Biochemist: How does the starting nanobody sit on its target, thymidylate kinase?

Target: MIADSESKNVQRDERGAMRGIFVTFEGGEGSGKTTQLKLLANRIRASGKEVIETHDPGGTAIGKEIRTLLLDPGSAPIASTTELLLYEASRAQLVRELIAPTLRQGVVVLCDRFTDSTLAYQGFGRSLDLDLIQRLNRCATDGVVPDLTILFDLDPEIGLTRCRRDTSLDAVTGSGAEPACWDRIEAEPLEFHRRIREGYLALARENRDRMIVIDAGVGVTEIETIVWNQFIRLQGRCVNAVS

Nanobody: QVQLQESGGGLVQAGGSLRLSCAASERIDSFDSMGWFRQGPGKEREFAAAIYMEGGKTYYADSVKGRFTISRDNDKNTVYLQMNSLKPDDTAVYYCAASVIPYIGPRPKEYLYDYWGQGTQVTVSS

The predicted pose of the binder on its target:
Amino acid sequence: MIADSESKNVQRDERGAMRGIFVTFEGGEGSGKTTQLKLLANRIRASGKEVIETHDPGGTAIGKEIRTLLLDPGSAPIASTTELLLYEASRAQLVRELIAPTLRQGVVVLCDRFTDSTLAYQGFGRSLDLDLIQRLNRCATDGVVPDLTILFDLDPEIGLTRCRRDTSLDAVTGSGAEPACWDRIEAEPLEFHRRIREGYLALARENRDRMIVIDAGVGVTEIETIVWNQFIRLQGRCVNAVS
Amino acid sequence: QVQLQESGGGLVQAGGSLRLSCAASERIDSFDSMGWFRQGPGKEREFAAAIYMEGGKTYYADSVKGRFTISRDNDKNTVYLQMNSLKPDDTAVYYCAASVIPYIGPRPKEYLYDYWGQGTQVTVSS
Repeated sequence: MIADSESKNVQRDERGAMRGIFVTFEGGEGSGKTTQLKLLANRIRASGKEVIETHDPGGTAIGKEIRTLLLDPGSAPIASTTELLLYEASRAQLVRELIAPTLRQGVVVLCDRFTDSTLAYQGFGRSLDLDLIQRLNRCATDGVVPDLTILFDLDPEIGLTRCRRDTSLDAVTGSGAEPACWDRIEAEPLEFHRRIREGYLALARENRDRMIVIDAGVGVTEIETIVWNQFIRLQGRCVNAVS
Repeated sequence: QVQLQESGGGLVQAGGSLRLSCAASERIDSFDSMGWFRQGPGKEREFAAAIYMEGGKTYYADSVKGRFTISRDNDKNTVYLQMNSLKPDDTAVYYCAASVIPYIGPRPKEYLYDYWGQGTQVTVSS
């Protein structure tokens, strides 16, 4: 995987000090990552810096169509290999159309899920070949690597319960889904989600330089403070590495 | 490969003390945290004590707080567990464990630890 080190996160903007910071948010269902992404984005803007929020799959017109196929519980059964290739296709478009250009402009990008999700869900969850996924990720991302990945670690049973609670009231879940309309991934058995959690932790062990793990069982405000502190620390590292 | 070796277990009377040692094959300051877990007869393995390598902050299970002290010696690549005022309920196999995962939470969780020693028996007689 390090074979892409020349095209990886050591790529320098010709201005040297002005490239953007790329942060990804990872975790199982109901972990609170989307809420924390929005809170961080608001705080970055309040500090006077530009930030773009996006998500994977999706984030582009083509990606939105792909996301609908992948997550709609009404979709026909999808083979695991098809699922993988669709995630990678959406990622390839998202990187080239939005993420890479935004980073070149010196703007912060916050992305809800990225390459680690596919390793966790399709690799560990579906038992697909991890080496294959890594090769596909290299193709899709064209050398773009997150500067920081925040893993929101939560017991999957608790996370899925949060999703069901949010769905079963008024349509208060962010998606507004009816009780029988959990997305296709949320509807998978608990054991699938446990494999994903174990996969994420394995990825964190292998990627200590860019991944941190936060206990998502604590309160929203406490997590927001931790996330902000990690972003500020990251900013200090990026300034020092460029200078 | 990381190897952890516990020592210092044995038989002791209630009220007594023991000090456990955990020698690591690599520098302990390269880990995120190290800890001690224990498994009593017929029980699940449970957390006893942990120390974060950066900053040295320590955590203890309620059942051992005030009686056990975790410490380290970076020069010897060793973590210690000083166990005082031992009770029969402290009888267990004690495992040393280490984690490299950068974790931020109230206390280290067992599932974060990938490197484990073989364990050392502590028996507290009444």

Structural biologist: Nothing here has been made or tested; all structures and binding effects are predictions. Numbering is sequential along each chain, not by an antibody scheme, and residues numbered 153 or higher are the target's.

The nanobody docks through CDR3. Its P102 and I104 form backbone hydrogen bonds with the target strand carrying V213, while V100, I101 and I104 lean against neighbouring helices. K109 and D114 form salt bridges with the target's D215 and R205.

Biochemist: What do I101V, P102G, I104R and Y111R do together?

Structural biologist: I101 touches R205 and V213, P102 lies against R208 and I212, I104 against I226 and Q230, and Y111 against D153, R197 and L201. The mutant is predicted to weaken binding greatly. G102 keeps only its backbone bond. R111 gains salt bridges but sits near R197, and R104 near R233. Lost packing and charge repulsion probably both contribute.

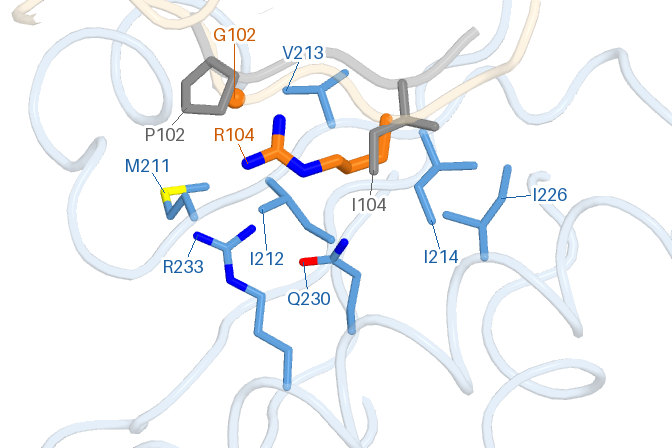
I104R and P102G near the target's I212, V213 and R233, with old side chains gray, new ones orange and target residues blue. Each close-up shows one of several predicted models, with close polar atoms joined by dashes; a bond that most other predictions lack is treated as absent in the text.

Biochemist: And S30N, Y103D, P106V and Y111S?

Structural biologist: S30, in CDR1, grazes R208. Y103 and P106 both rest on D215, and Y111 hydrogen-bonds to D153 and R197. Predicted binding weakens sharply, and no reliable docking emerges. Removing two aromatic rings may cost too much contact surface.

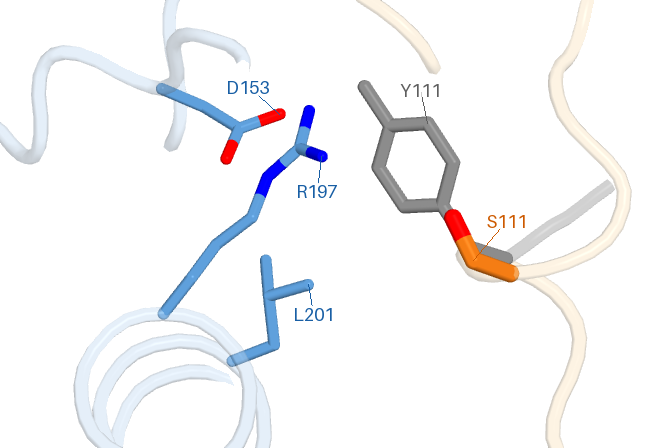
Y111S, overlaid on the earlier pose, beside the target's D153, R197 and L201.

Biochemist: What about Y103K alone?

Structural biologist: The tyrosine lies against V213 and hydrogen-bonds to D215. This change is predicted to weaken binding severely, leaving the nanobody's placement uncertain. Lysine could in principle pair with D215, but apparently cannot substitute for the ring.

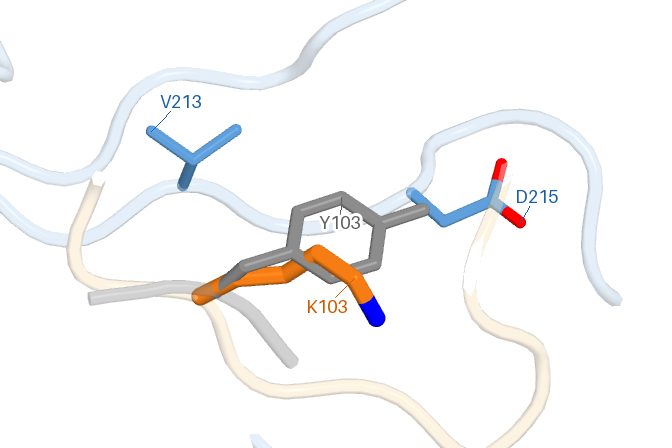
Y103K beside the target's V213 and D215.

Biochemist: How about S30R, S99Q, I104V and K109L?

Structural biologist: S30 brushes R208, S99 has no lasting contact, I104 meets I226 and Q230, and K109 pairs with D215. Predicted binding is essentially unchanged, so the starting design remains the parent sequence. V104 still reaches I226, L109 touches D215 without a salt bridge, and R30 approaches the similarly charged R208. A new bridge from E54, in CDR2, to R233 may offset the losses.

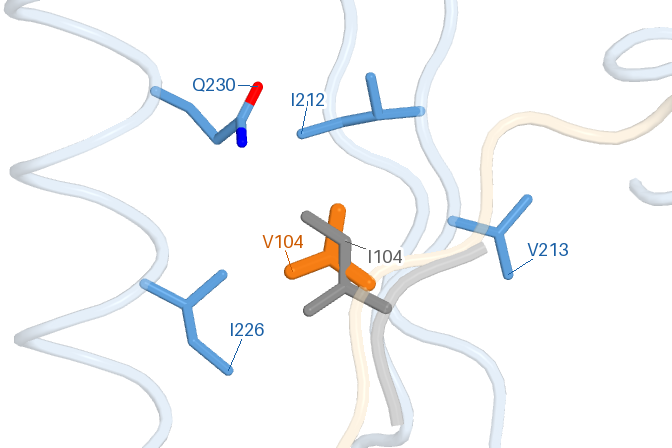
I104V among the target's I212, V213, I226 and Q230.

Biochemist: What happens with I104G?

Structural biologist: Besides its side-chain packing, I104 bonds to the backbone of V213 and D215. Glycine is predicted to weaken binding. Of those contacts, only the V213 bond survives, suggesting that strand pairing benefits from a side chain covering the adjacent helix.

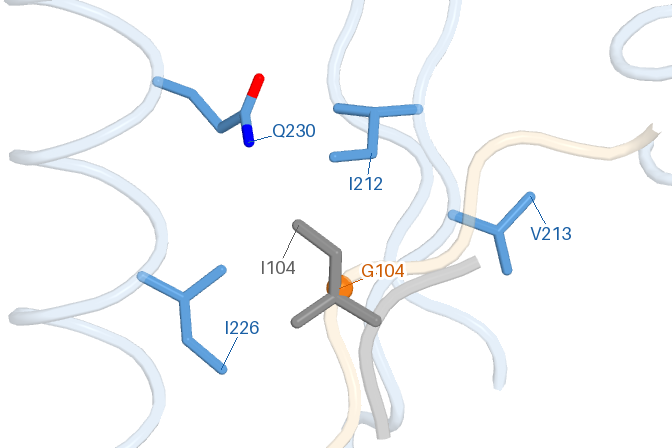
I104G with the target's V213, I226 and Q230.

Biochemist: And L112Y?

Structural biologist: L112, in CDR3, only skims L201. Tyrosine is predicted to strengthen binding, and this mutant becomes the parent sequence. Y112 settles against D153, L201 and V213 and hydrogen-bonds to D153. A ring tipped with a hydroxyl seems to suit this hydrophobic patch with an acidic edge. Elsewhere, S30 and E54 gain polar contacts, while some hydrogen bonds disappear, including Y111's to D153.

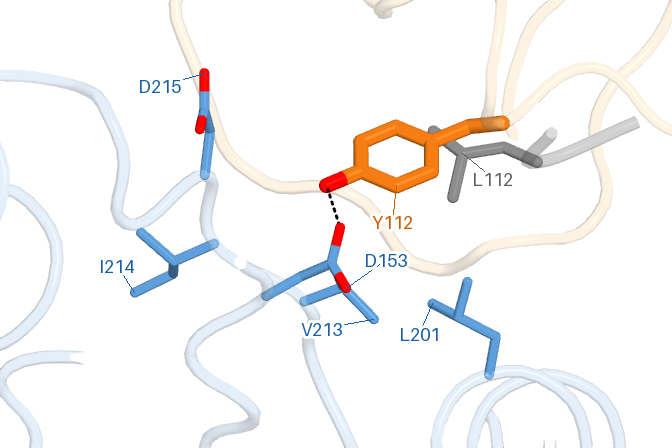
L112Y beside the target's D153, L201 and V213.

Biochemist: What comes of P102R, I104V, K109L and Y112L?

Structural biologist: P102 now nestles among A204, R208 and M211 through V213. I104 touches I212, I226 and Q230, K109 pairs with D215, and Y112 bonds to D153. Predicted binding holds about level, and the parent sequence stays. The K109 bridge and Y112 bond vanish, but V104 keeps the packing, R102 hydrogen-bonds to the backbone of R208 and D209, and Y111 regains its D153 bond. Gains and losses plausibly cancel.

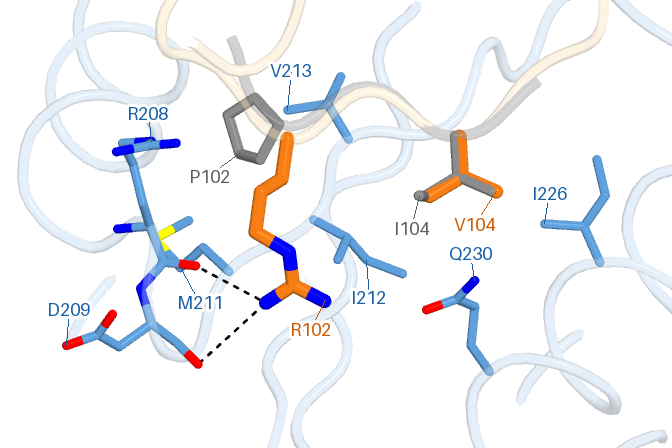
P102R and I104V near the target's R208, D209, I212 and I226.

Biochemist: What does Y103D do?

Structural biologist: In this parent sequence, Y103 rests on D215. The prediction is a large weakening of binding. D103 makes only glancing contact with V213; losing the ring and bringing negative charge toward D215 are the likely costs.

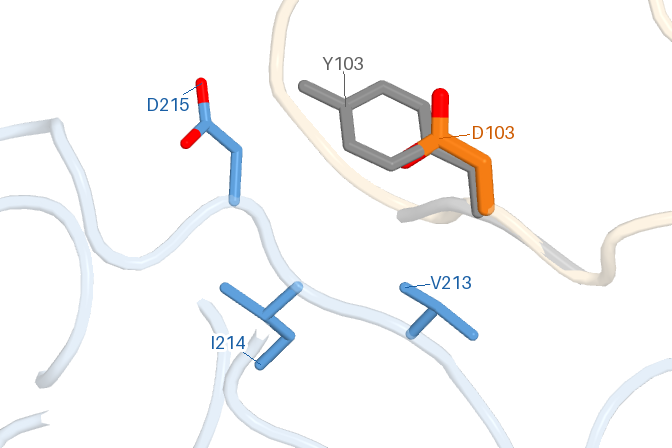
Y103D beside the target's V213, I214 and D215.

Biochemist: Suppose the changes are E54G, G105A, Y111K and Y112W?

Structural biologist: E54 pairs with R233, G105 grazes I226, Y111 contacts R197, E198 and L201, and Y112 bonds to D153. Together they are predicted to weaken binding greatly. Without a dependable docked structure the cause is unclear, though replacing both tyrosines is a reasonable suspect.

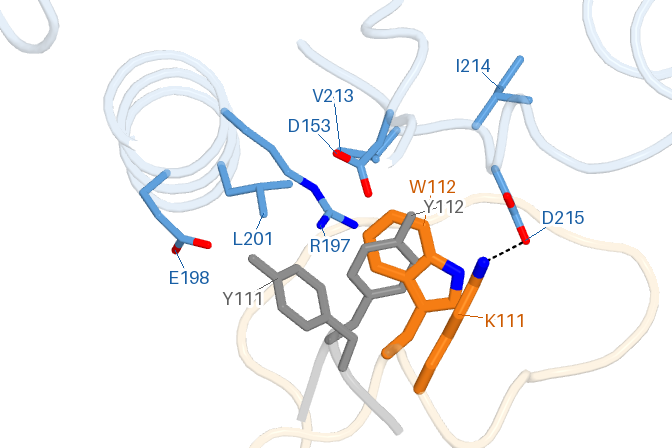
Y112W and Y111K near the target's D153, R197, E198 and L201.

Biochemist: And V100D, I101L, I104Y and Y111D?

Structural biologist: V100 lies on R205 and R208, I101 on L201, R205 and V213, I104 on I212, I226 and Q230, and Y111 on R197 and L201. Binding is predicted to weaken. D100 and D111 form salt bridges with R208 and R197, and L101 keeps its neighbours. However, D111 leaves L201 and sits near the acidic E198, while Y104 loses I226. The new charge pairs seemingly fail to repay the lost hydrophobic contact.

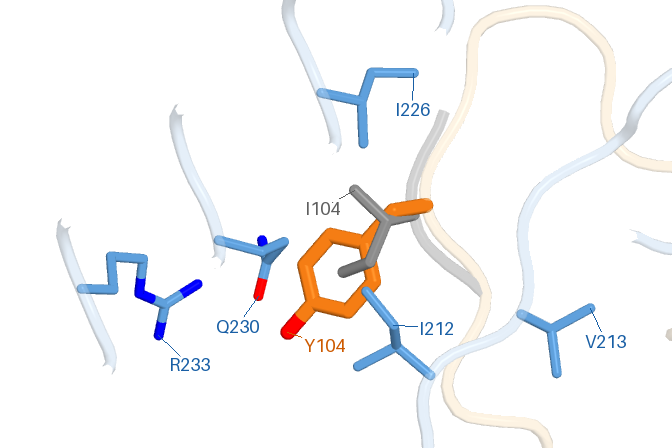
I104Y among the target's I212, I226, Q230 and R233.

Biochemist: What about I104T, Y111K, Y112Q and D114L?

Structural biologist: I104 covers I226, both tyrosines touch L201, and D114 pairs with R205. This mutant is expected to weaken binding drastically, and it has no convincing placement. Stripping hydrophobic contacts and a salt bridge at once may be responsible, but no single change can be blamed.

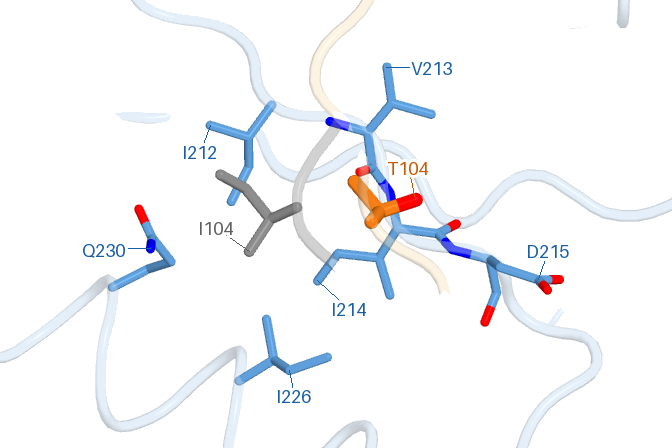
I104T, overlaid on the earlier pose, near the target's I212, I226 and Q230.

Biochemist: How do S30N, V100R, I104L and G105N fare?

Structural biologist: S30 and V100 both contact R208, while I104 and, faintly, G105 touch I226. Modelled binding weakens greatly, with no trustworthy arrangement to inspect. One possibility is that arginine at 100 is repelled by R205 and R208.

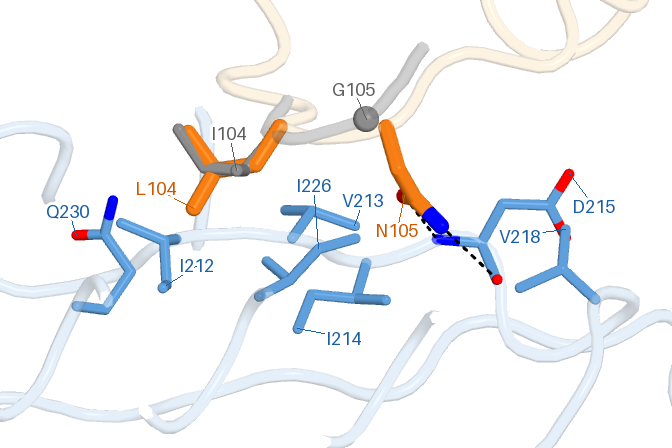
I104L and G105N near the target's V213, D215 and I226.

Biochemist: And F31M, S99Q, I101L and P102R?

Structural biologist: Neither F31, in CDR1, nor S99 consistently touches the target. I101 meets L201, R205 and V213, and P102 lies between A204, R208 and the strand. The combination is predicted to strengthen binding and becomes the parent sequence. L101 adds contact with A204, and R102 hydrogen-bonds to R208's backbone while keeping the V213 pairing. M31 only brushes R208, and Q99 has no stable contact. That points toward positions 101 and 102, although no mutant isolates either.

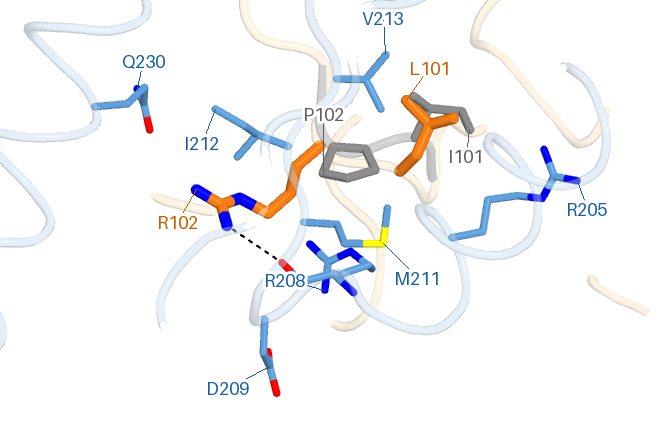
P102R and I101L beside the target's R205, R208, I212 and V213.

Biochemist: What follows from V100D, R102W, Y103T and Y111R?

Structural biologist: V100 and R102 both bond to R208, Y103 now only skims V213 and D215, and Y111 bonds to R197 and E198. A large weakening of binding is predicted, with no reliable docking to explain it. It does echo the other mutants that replace Y103 or Y111.

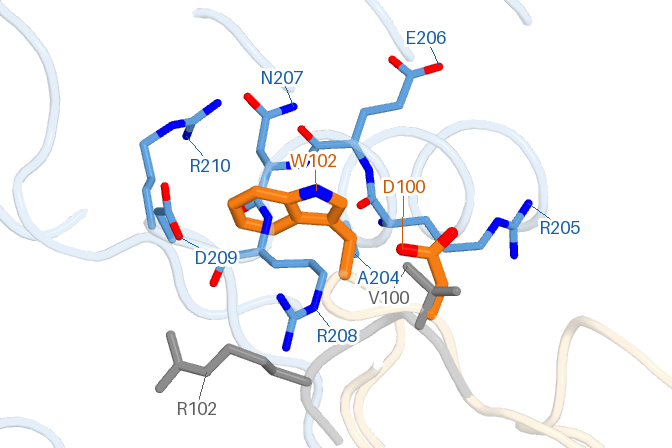
R102W and V100D, overlaid on the earlier pose, near the target's R205, R208 and D209.

Biochemist: Which design comes out best overall?

Structural biologist: The one carrying F31M, S99Q, I101L, P102R and L112Y, which together are predicted to strengthen binding greatly over the start: QVQLQESGGGLVQAGGSLRLSCAASERIDSMDSMGWFRQGPGKEREFAAAIYMEGGKTYYADSVKGRFTISRDNDKNTVYLQMNSLKPDDTAVYYCAAQVLRYIGPRPKEYYYDYWGQGTQVTVSS

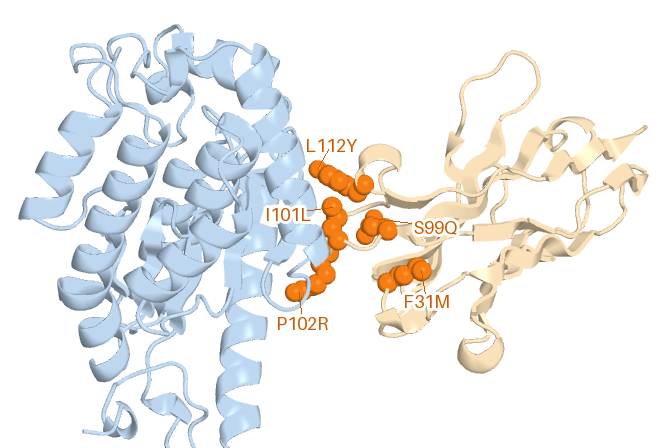
The whole final complex, with the target pale blue, the nanobody pale orange and side chains that differ from the start as orange spheres.

Biochemist: So what does this target want from a binder?

Structural biologist: The predictions favor a CDR3 whose backbone pairs with V213 at positions 102 and 104, flanked by aliphatic side chains: valine at 100, leucine or isoleucine at 101, and isoleucine or perhaps valine at 104. Position 102 accommodates proline or arginine. They favor tyrosines at 111 and 112, covering L201 and bonding to its charged neighbours, and at 103, although its light contacts don't explain that sensitivity. Around this core, the nanobody's D32, K109 and D114 pair with the target's R208, D215 and R205.

They argue against charge at 103 and glycine at 104. Less certainly, since those changes come in groups, they also disfavor replacing Y111 or putting arginine or tyrosine at 104. Extra salt bridges appear to be a poor trade for close packing on this surface.